The target is bacterial ribosomal RNA large subunit methyltransferase H.

Target sequence: MLKITILKTGKLKKEYEESEKEFLKRLQAFADISVETKKDDDAVARSLDPQTYIIALDIQGKQYSSEELAEIVRDQRDFGKGAITFLIGGPHGFPEDVISKAHLRLSFSKLTFTHQLAYILLLEQLYRSGTILSGKKYHY

Starting minibinder: GREEEKRRQRQILQNFMRVLREAMRSRRRQAQERIAEARAEGGDSPEAREAVREIRRDYRDLKRIFRRVMRILEQELAEVDQ

In silico complex, binder last:
């Protein structure tokens, strides 16, 4: 089963925790998903596993359609490393040397969201990817 | 200044609410399309009816989650003006 790690800086506000839990529960149908929350960006950087496919959430990154993101996830599941790490930094973002280690830089908007909102949106987009992939049929 | 920071915070929240509303509409449309496909393939069969029920349940649950997040955003937006 595909492994997904979300490695993020900072705790989620209590108000969002029930919504987080509901998304994570649903994502378990599609992936072995875990969330690692670190106190700062340096702790995130030290926890990075270079053996995984690293996707950094970065305002300078590329915006992908839901179908394109689903295909990236499928490629890693079926042909790639079998493990993806999503990086979400704090309000100041990751240092360039961390960003340069990412295999892909993903942006949800040119306008800045807080890192907590970016995390919630990531959970929703991963659920969307799972439902897209579950709907596809195998054909010769 | 202070006023500029409030404007930035308001804009961030409003932009995210717009994105979330668009996602909700897209998921509703997707559910409708999946229901239509299930009925086209299976008609009124027990298998088609079960598929439709599952699609509706999944959409209902997703809508509940979106609504909860939206309520939190509305509260945060109101607090920006405090």
């Amino acid at each position: 089963m595909l492994k997904i790690t979300i490695l993020k800086t900072g705790k989620l506000k209590k108000e969002y925790e029930e919504s987080e839990k509901e998304f994570l529960k649903r994502l378990q149908a599609f992936a072995d998903i875990s969330v690692e929350t670190k106190k700062d960006d340096d702790a995130v950087a030290r926890s990075l596993d270079p053996q995984t496919y690293i996707i950094a959430l970065d305002i300078q990154g590329k915006q992908y359609s839901s179908e394109e993101l689903a295909e990236i996830v499928r490629d890693q599941r079926d042909f790639g490393k079998g493990a993806i790490t999503f990086l979400i930094g704090g309000p100041h973002g990751f240092p360039e040397d961390v960003i340069s280690k990412a295999h892909l830089r993903l942006s949800f908007s040119k306008l800045t969201f807080t890192h907590q909102l970016a995390y919630i949106l990531l959970l929703e987009q991963l659920y969307r990817s799972g439902t897209i992939l579950s709907g596809k049929k195998y054909h010769y | 200044g202070r006023e500029e920071e409030k404007r930035r915070q308001r804009q961030i929240l409003q932009n995210f609410m717009r994105v979330l509303r668009e996602a909700m509409r897209s998921r509703r449309r997707q559910a409708q399309e999946r229901i239509a496909e299930a009925r086209a393939e299976g008609g009124d069969s027990p298998e088609a009816r079960e598929a439709v029920r599952e699609i509706r349940r999944d959409y209902r649950d997703l809508k509940r989650i979106f609504r909860r997040v939206m309520r939190i955003l509305e509260q945060e937006l109101a607090e920006v003006d405090q």

Every structure and binding outcome here is computed rather than measured.

On the binder's second helix, E76 forms a salt bridge with target K13 and a hydrogen bond to target Y16. Is E76W predicted to help, hurt or be neutral?

It hurts, so the starting design remains the running best. The mutant cannot be placed reliably on the target, perhaps because tryptophan adds bulk while removing the charge that pairs with the lysine.

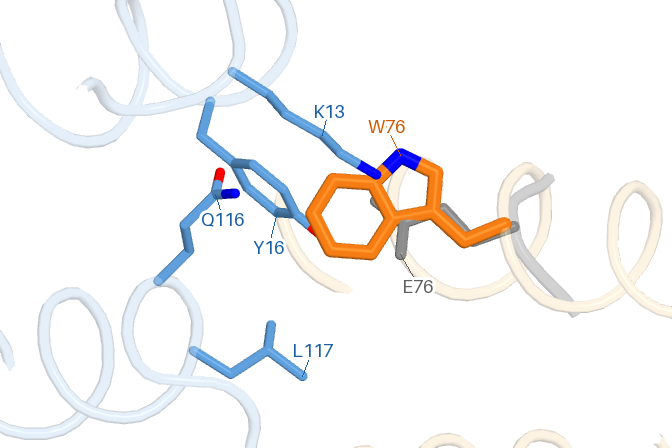
E76W laid onto the earlier design's pose, with the old side chain gray, the new one orange and target K13, Y16, Q116 and L117 blue. Here and below, any dashes link polar atoms that lie close in one sampled model; the text goes by what most predictions agree on, which may be fewer bonds.

On the binder's first helix, F16 rests against target F113, L117 and L121. Does the F16I mutant outperform the running best in predicted binding?

No, it underperforms, and no dependable bound structure emerges. Isoleucine is also hydrophobic, but its branch near the backbone may fit this patch poorly.

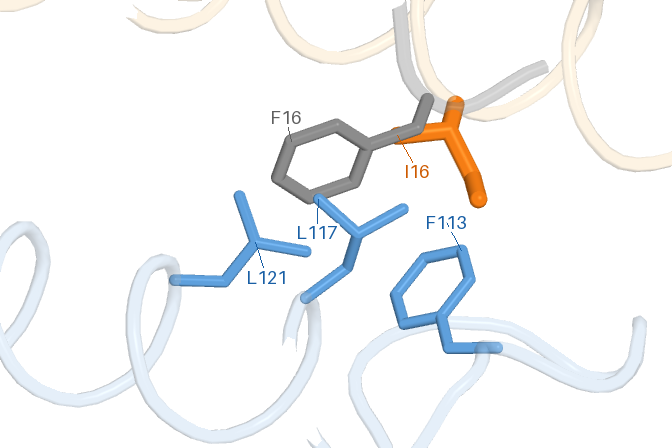
F16I beside target F113, L117 and L121.

Binder Q30, in the first helix, hydrogen-bonds to target R128. What does Q30F do to the modelled strength of the complex?

It strengthens it greatly, and this mutant becomes the running best. The ring lies against target T131 and I132, and binder N15 gains a hydrogen bond to the backbone of target T112. In this design, covering that nonpolar surface may help seat the whole helix.

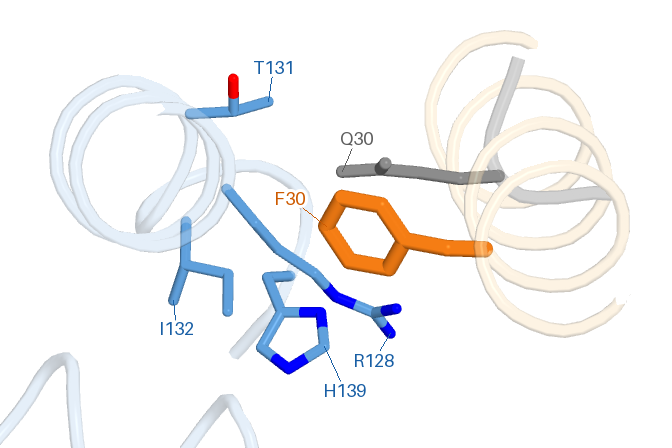
Q30F with target R128, T131, I132 and H139.

Binder R18, in the first helix, only grazes target L111. Which is predicted to bind more tightly, the R18Q mutant or the running best?

The mutant, so R18Q is carried forward. Q18 settles against target L111, and binder R27 gains contact with target Y127. A shorter, uncharged side chain probably sits more comfortably beside the leucine.

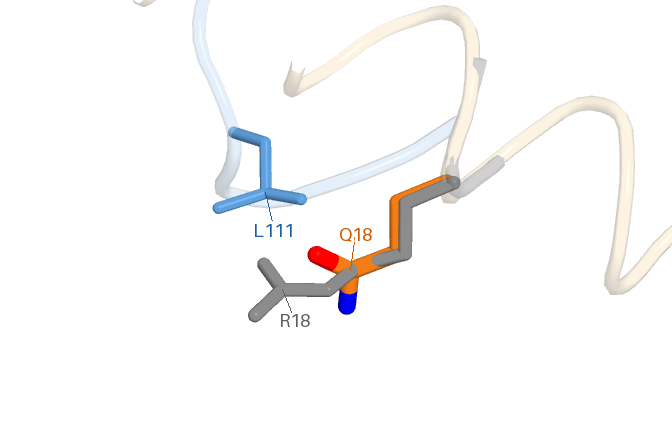
R18Q next to target L111.

Binder S26, in the first helix, makes a hydrogen bond to target R128. If you tried S26V, what outcome for binding would you anticipate?

A steep decline is predicted, and serine stays. Valine hardly reaches target R128, and binder R27 loses its contact with target Y127. The likely cause is the missing hydroxyl, since valine offers the arginine no hydrogen-bond acceptor.

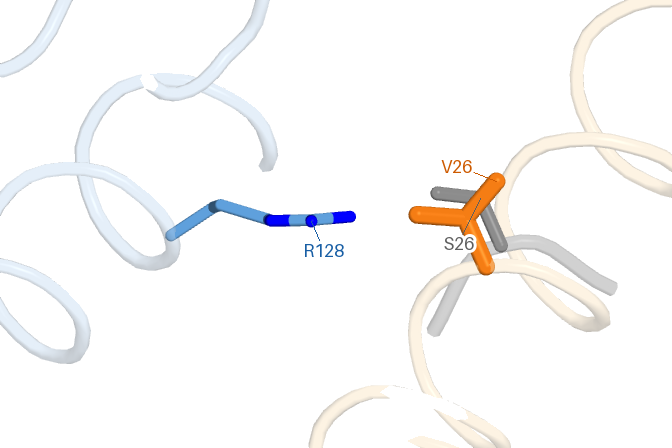
S26V next to target R128.

Binder F16 still occupies the patch formed by target F113, L117 and L121. Is F16Y a predicted upgrade?

No, it is a severe downgrade, with no trustworthy placement of the binder. The added hydroxyl may lengthen a ring already short of room and push a polar group among hydrophobic side chains.

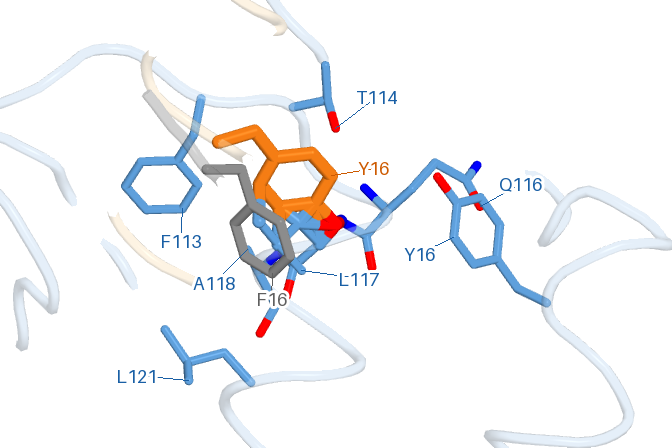
Binder substitution F16Y amid target Y16, F113, T114, Q116, L117, A118 and L121.

F16S replaces the same binder ring, which touches target F113, L117 and L121, with serine. Does it help, hurt or leave predicted binding unchanged?

It helps a great deal and joins the running best. S16 hydrogen-bonds to the backbone of target T114. Binder I12 now also meets T114, and binder V19 reaches target S109 and L111, although binder L73 loses its packing against target L117. A small polar residue seems to let the helix nestle against the target's loop, a fit that phenylalanine, isoleucine and tyrosine may all obstruct.

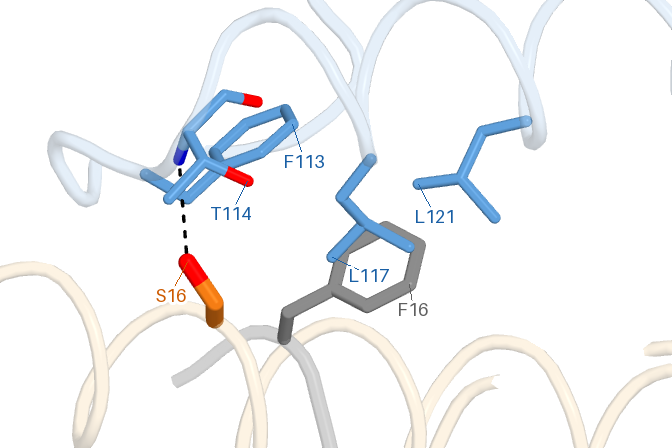
F16S with target F113, T114, L117 and L121.

Binder D61, in the second helix, forms a salt bridge with target R26. Does the D61H mutant outperform the running best in computed binding?

No, they perform alike, and D61 stays. Histidine lies against target E22 and R26 and hydrogen-bonds to both. Binder R64 is no longer near the like charge of R26, while binder V69 loses contact with target Y16. The gains and losses may cancel.

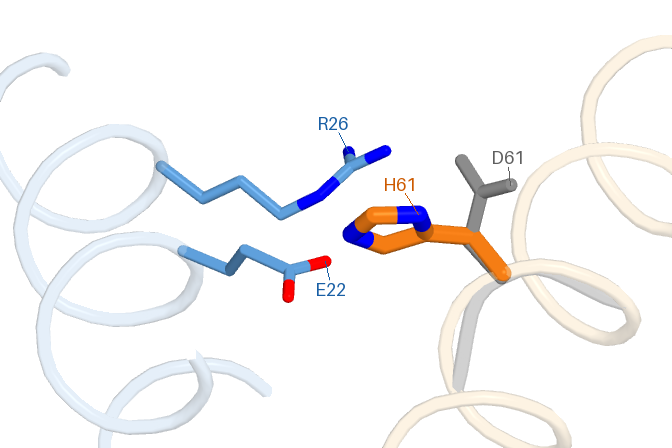
D61H beside target E22 and R26.

Binder I72, in the second helix, leans on target E15 and Y16. What does I72L do to the predicted strength of the complex?

Nothing notable, so it is not kept. Leucine touches the same residues, though binder V69 slips away from target Y16. This site appears to accept either aliphatic shape.

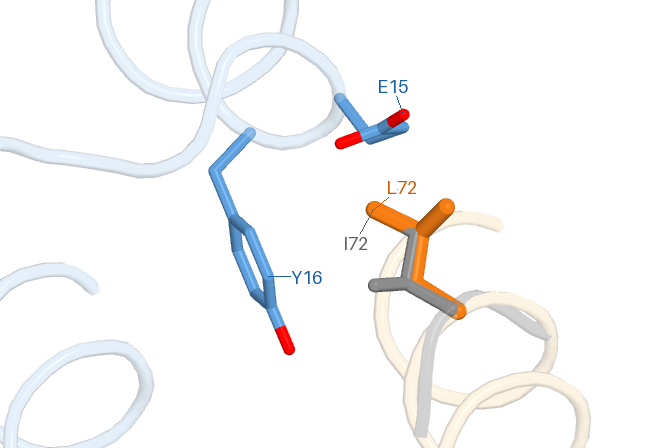
I72L beside target E15 and Y16.

Binder R64, in the second helix, makes a salt bridge with target E22 but sits near the positive charge of target R26. Which is expected to bind more tightly, the R64Y mutant or the running best?

Neither; they look equivalent, and the running best stands. Tyrosine finds no lasting partner, and binder V69 loses contact with target Y16. Removing an attraction together with a repulsion plausibly leaves little net change.

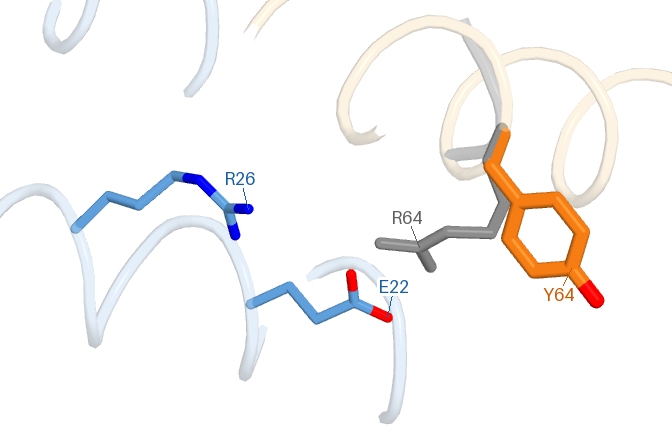
R64Y with target E22 and R26.

Binder L13, in the first helix, just brushes target T114. What would you anticipate for binding from L13I?

Essentially no change is predicted, and leucine remains. Isoleucine makes no persistent contact with the target, which suggests that little is at stake in this swap.

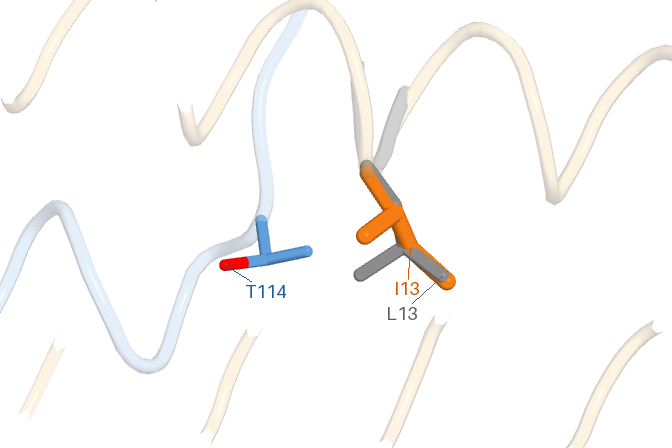
L13I near target T114.

Binder N15, in the first helix, touches target L111 and hydrogen-bonds to the backbone of target T112. Is N15M a predicted upgrade?

No, it is more of a sidegrade and is left out. Methionine lies along target L111 and T112, and binder S16 gains contact with target F113. The extra packing may make up for the lost hydrogen bond.

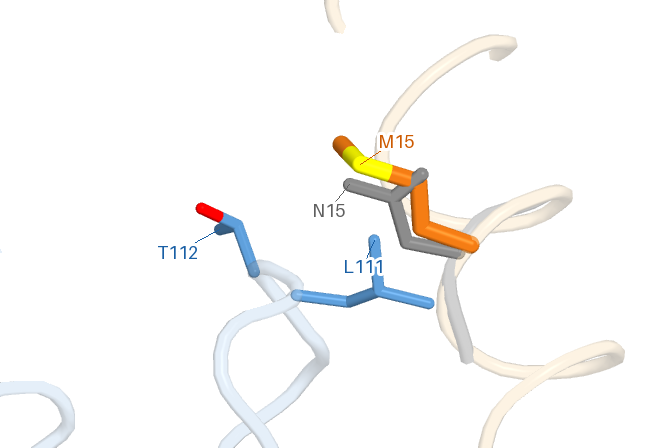
N15M beside target L111 and T112.

Binder R64 still pairs with target E22, close to target R26. Is R64N predicted to help, hurt or be neutral?

It is neutral, so arginine stays. Like tyrosine, asparagine has no regular contact with the target. This supports the idea that the arginine's favorable and unfavorable charge interactions roughly balance.

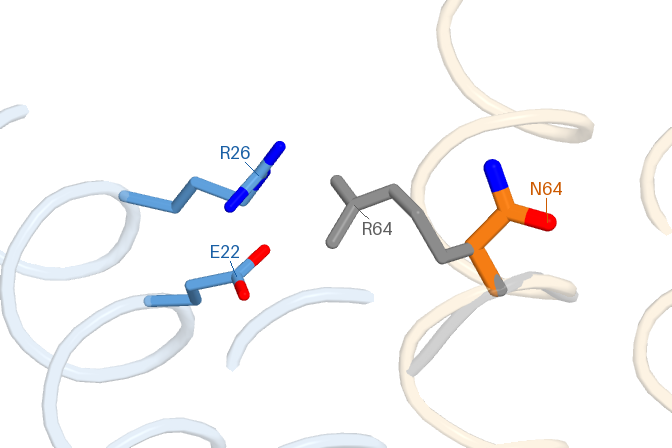
R64N with target E22 and R26.

Binder R8, early in the first helix, has no consistent partner on the target. Does the R8V mutant outperform the running best in modelled binding?

No, they perform alike, and R8 is retained. Valine does not engage the target either, which probably explains the indifference.

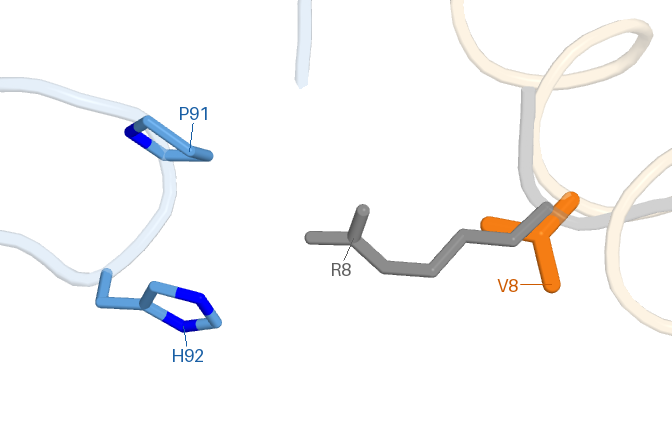
R8V with target P91 and H92.

Binder R57, in the second helix, makes no sustained contact with the target. What does the charge reversal R57E do to the computed strength of the complex?

Nothing of note, and the running best is unchanged. Glutamate also stays clear of the target, apparently too far away for its charge to matter.

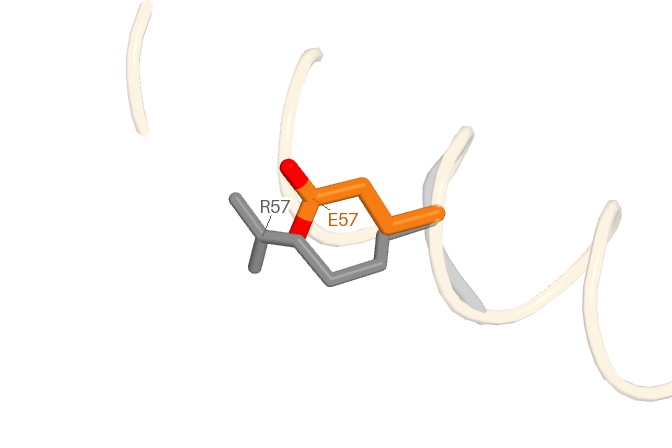
R57E, with no target residue close enough to be drawn.

Binder L73, in the second helix, now makes only glancing contact with target Y16. If you tried L73W, what would you expect for binding?

The prediction is a large decline, so leucine stays. Tryptophan presses against target L117 and hydrogen-bonds to target Y16, while binder E76 loses its own hydrogen bond to that tyrosine. The bulky ring may disturb an arrangement worth more than the contacts it adds.

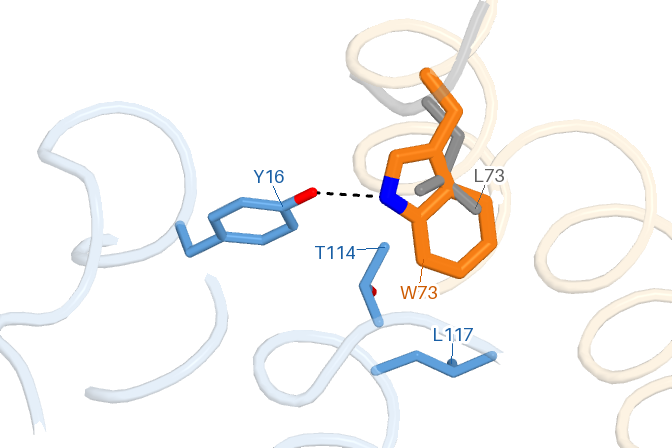
L73W among target Y16, T114 and L117.

Binder F30 now lies against target R128, T131 and I132. Is F30Q, which restores the starting residue, a predicted upgrade?

No, it is a sidegrade, and F30 stays. Glutamine only skims target S66 and R128. Binder R27 gains packing against target E124 and moves away from the like charge of R128. Binder R34 comes up against R128 despite their shared charge, and binder S26 loses its hydrogen bond to it. These shifts do not clearly explain why the ring now matters so much less; perhaps S16 and Q18 seat the helix well enough without it.

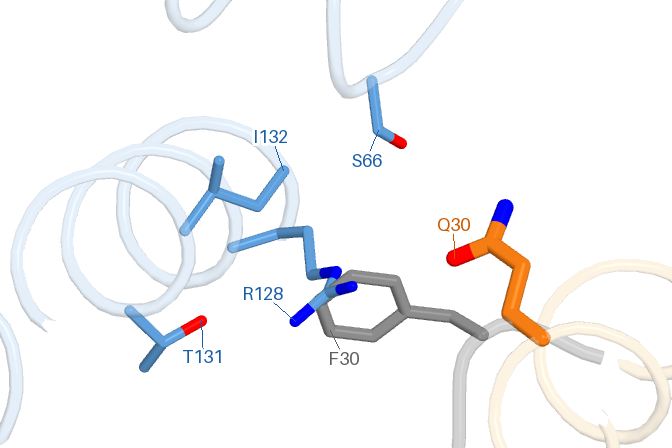
F30Q with target S66, R128, T131 and I132.

The best design overall is F16S+R18Q+Q30F, which has a confidently modelled interface and is predicted to bind far better than the start.

Final sequence: GREEEKRRQRQILQNSMQVLREAMRSRRRFAQERIAEARAEGGDSPEAREAVREIRRDYRDLKRIFRRVMRILEQELAEVDQ

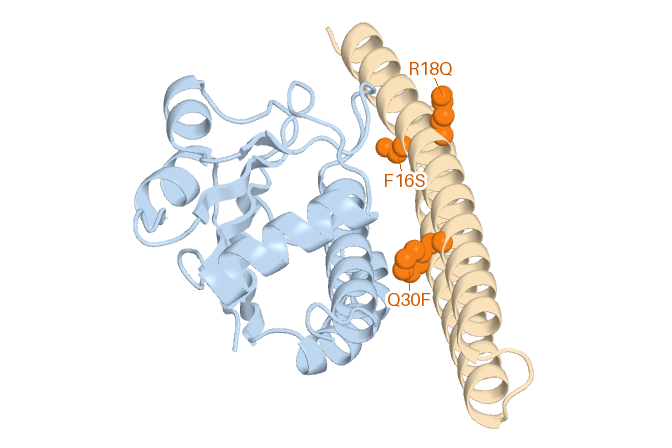
The final complex, with the target pale blue, the binder pale orange and the side chains that differ from the start as orange spheres.

Against this target, the predictions favor a first helix that fits closely along the target loop from S109 to T114. Binder I12 and V19 supply hydrophobic packing, position 16 does best with a small serine that bonds to the loop backbone, and position 18 prefers neutral glutamine to arginine. Position 15 accepts asparagine or methionine. Farther along, binder position 26 favors serine near target R128, while phenylalanine at binder position 30 covers target T131 and I132, with a benefit that depends on the rest of the design.

On the second helix, binder L62, I65, F66, V69 and I72 form a hydrophobic face against the target's helices, though only I72 is varied here. The predictions favor keeping binder E76 paired with target K13 and Y16. They are indifferent to the substitutions tried at binder positions 8, 13, 57, 61, 64 and 72. They argue against isoleucine or an aromatic ring at 16, valine at 26, and tryptophan at 73 or 76.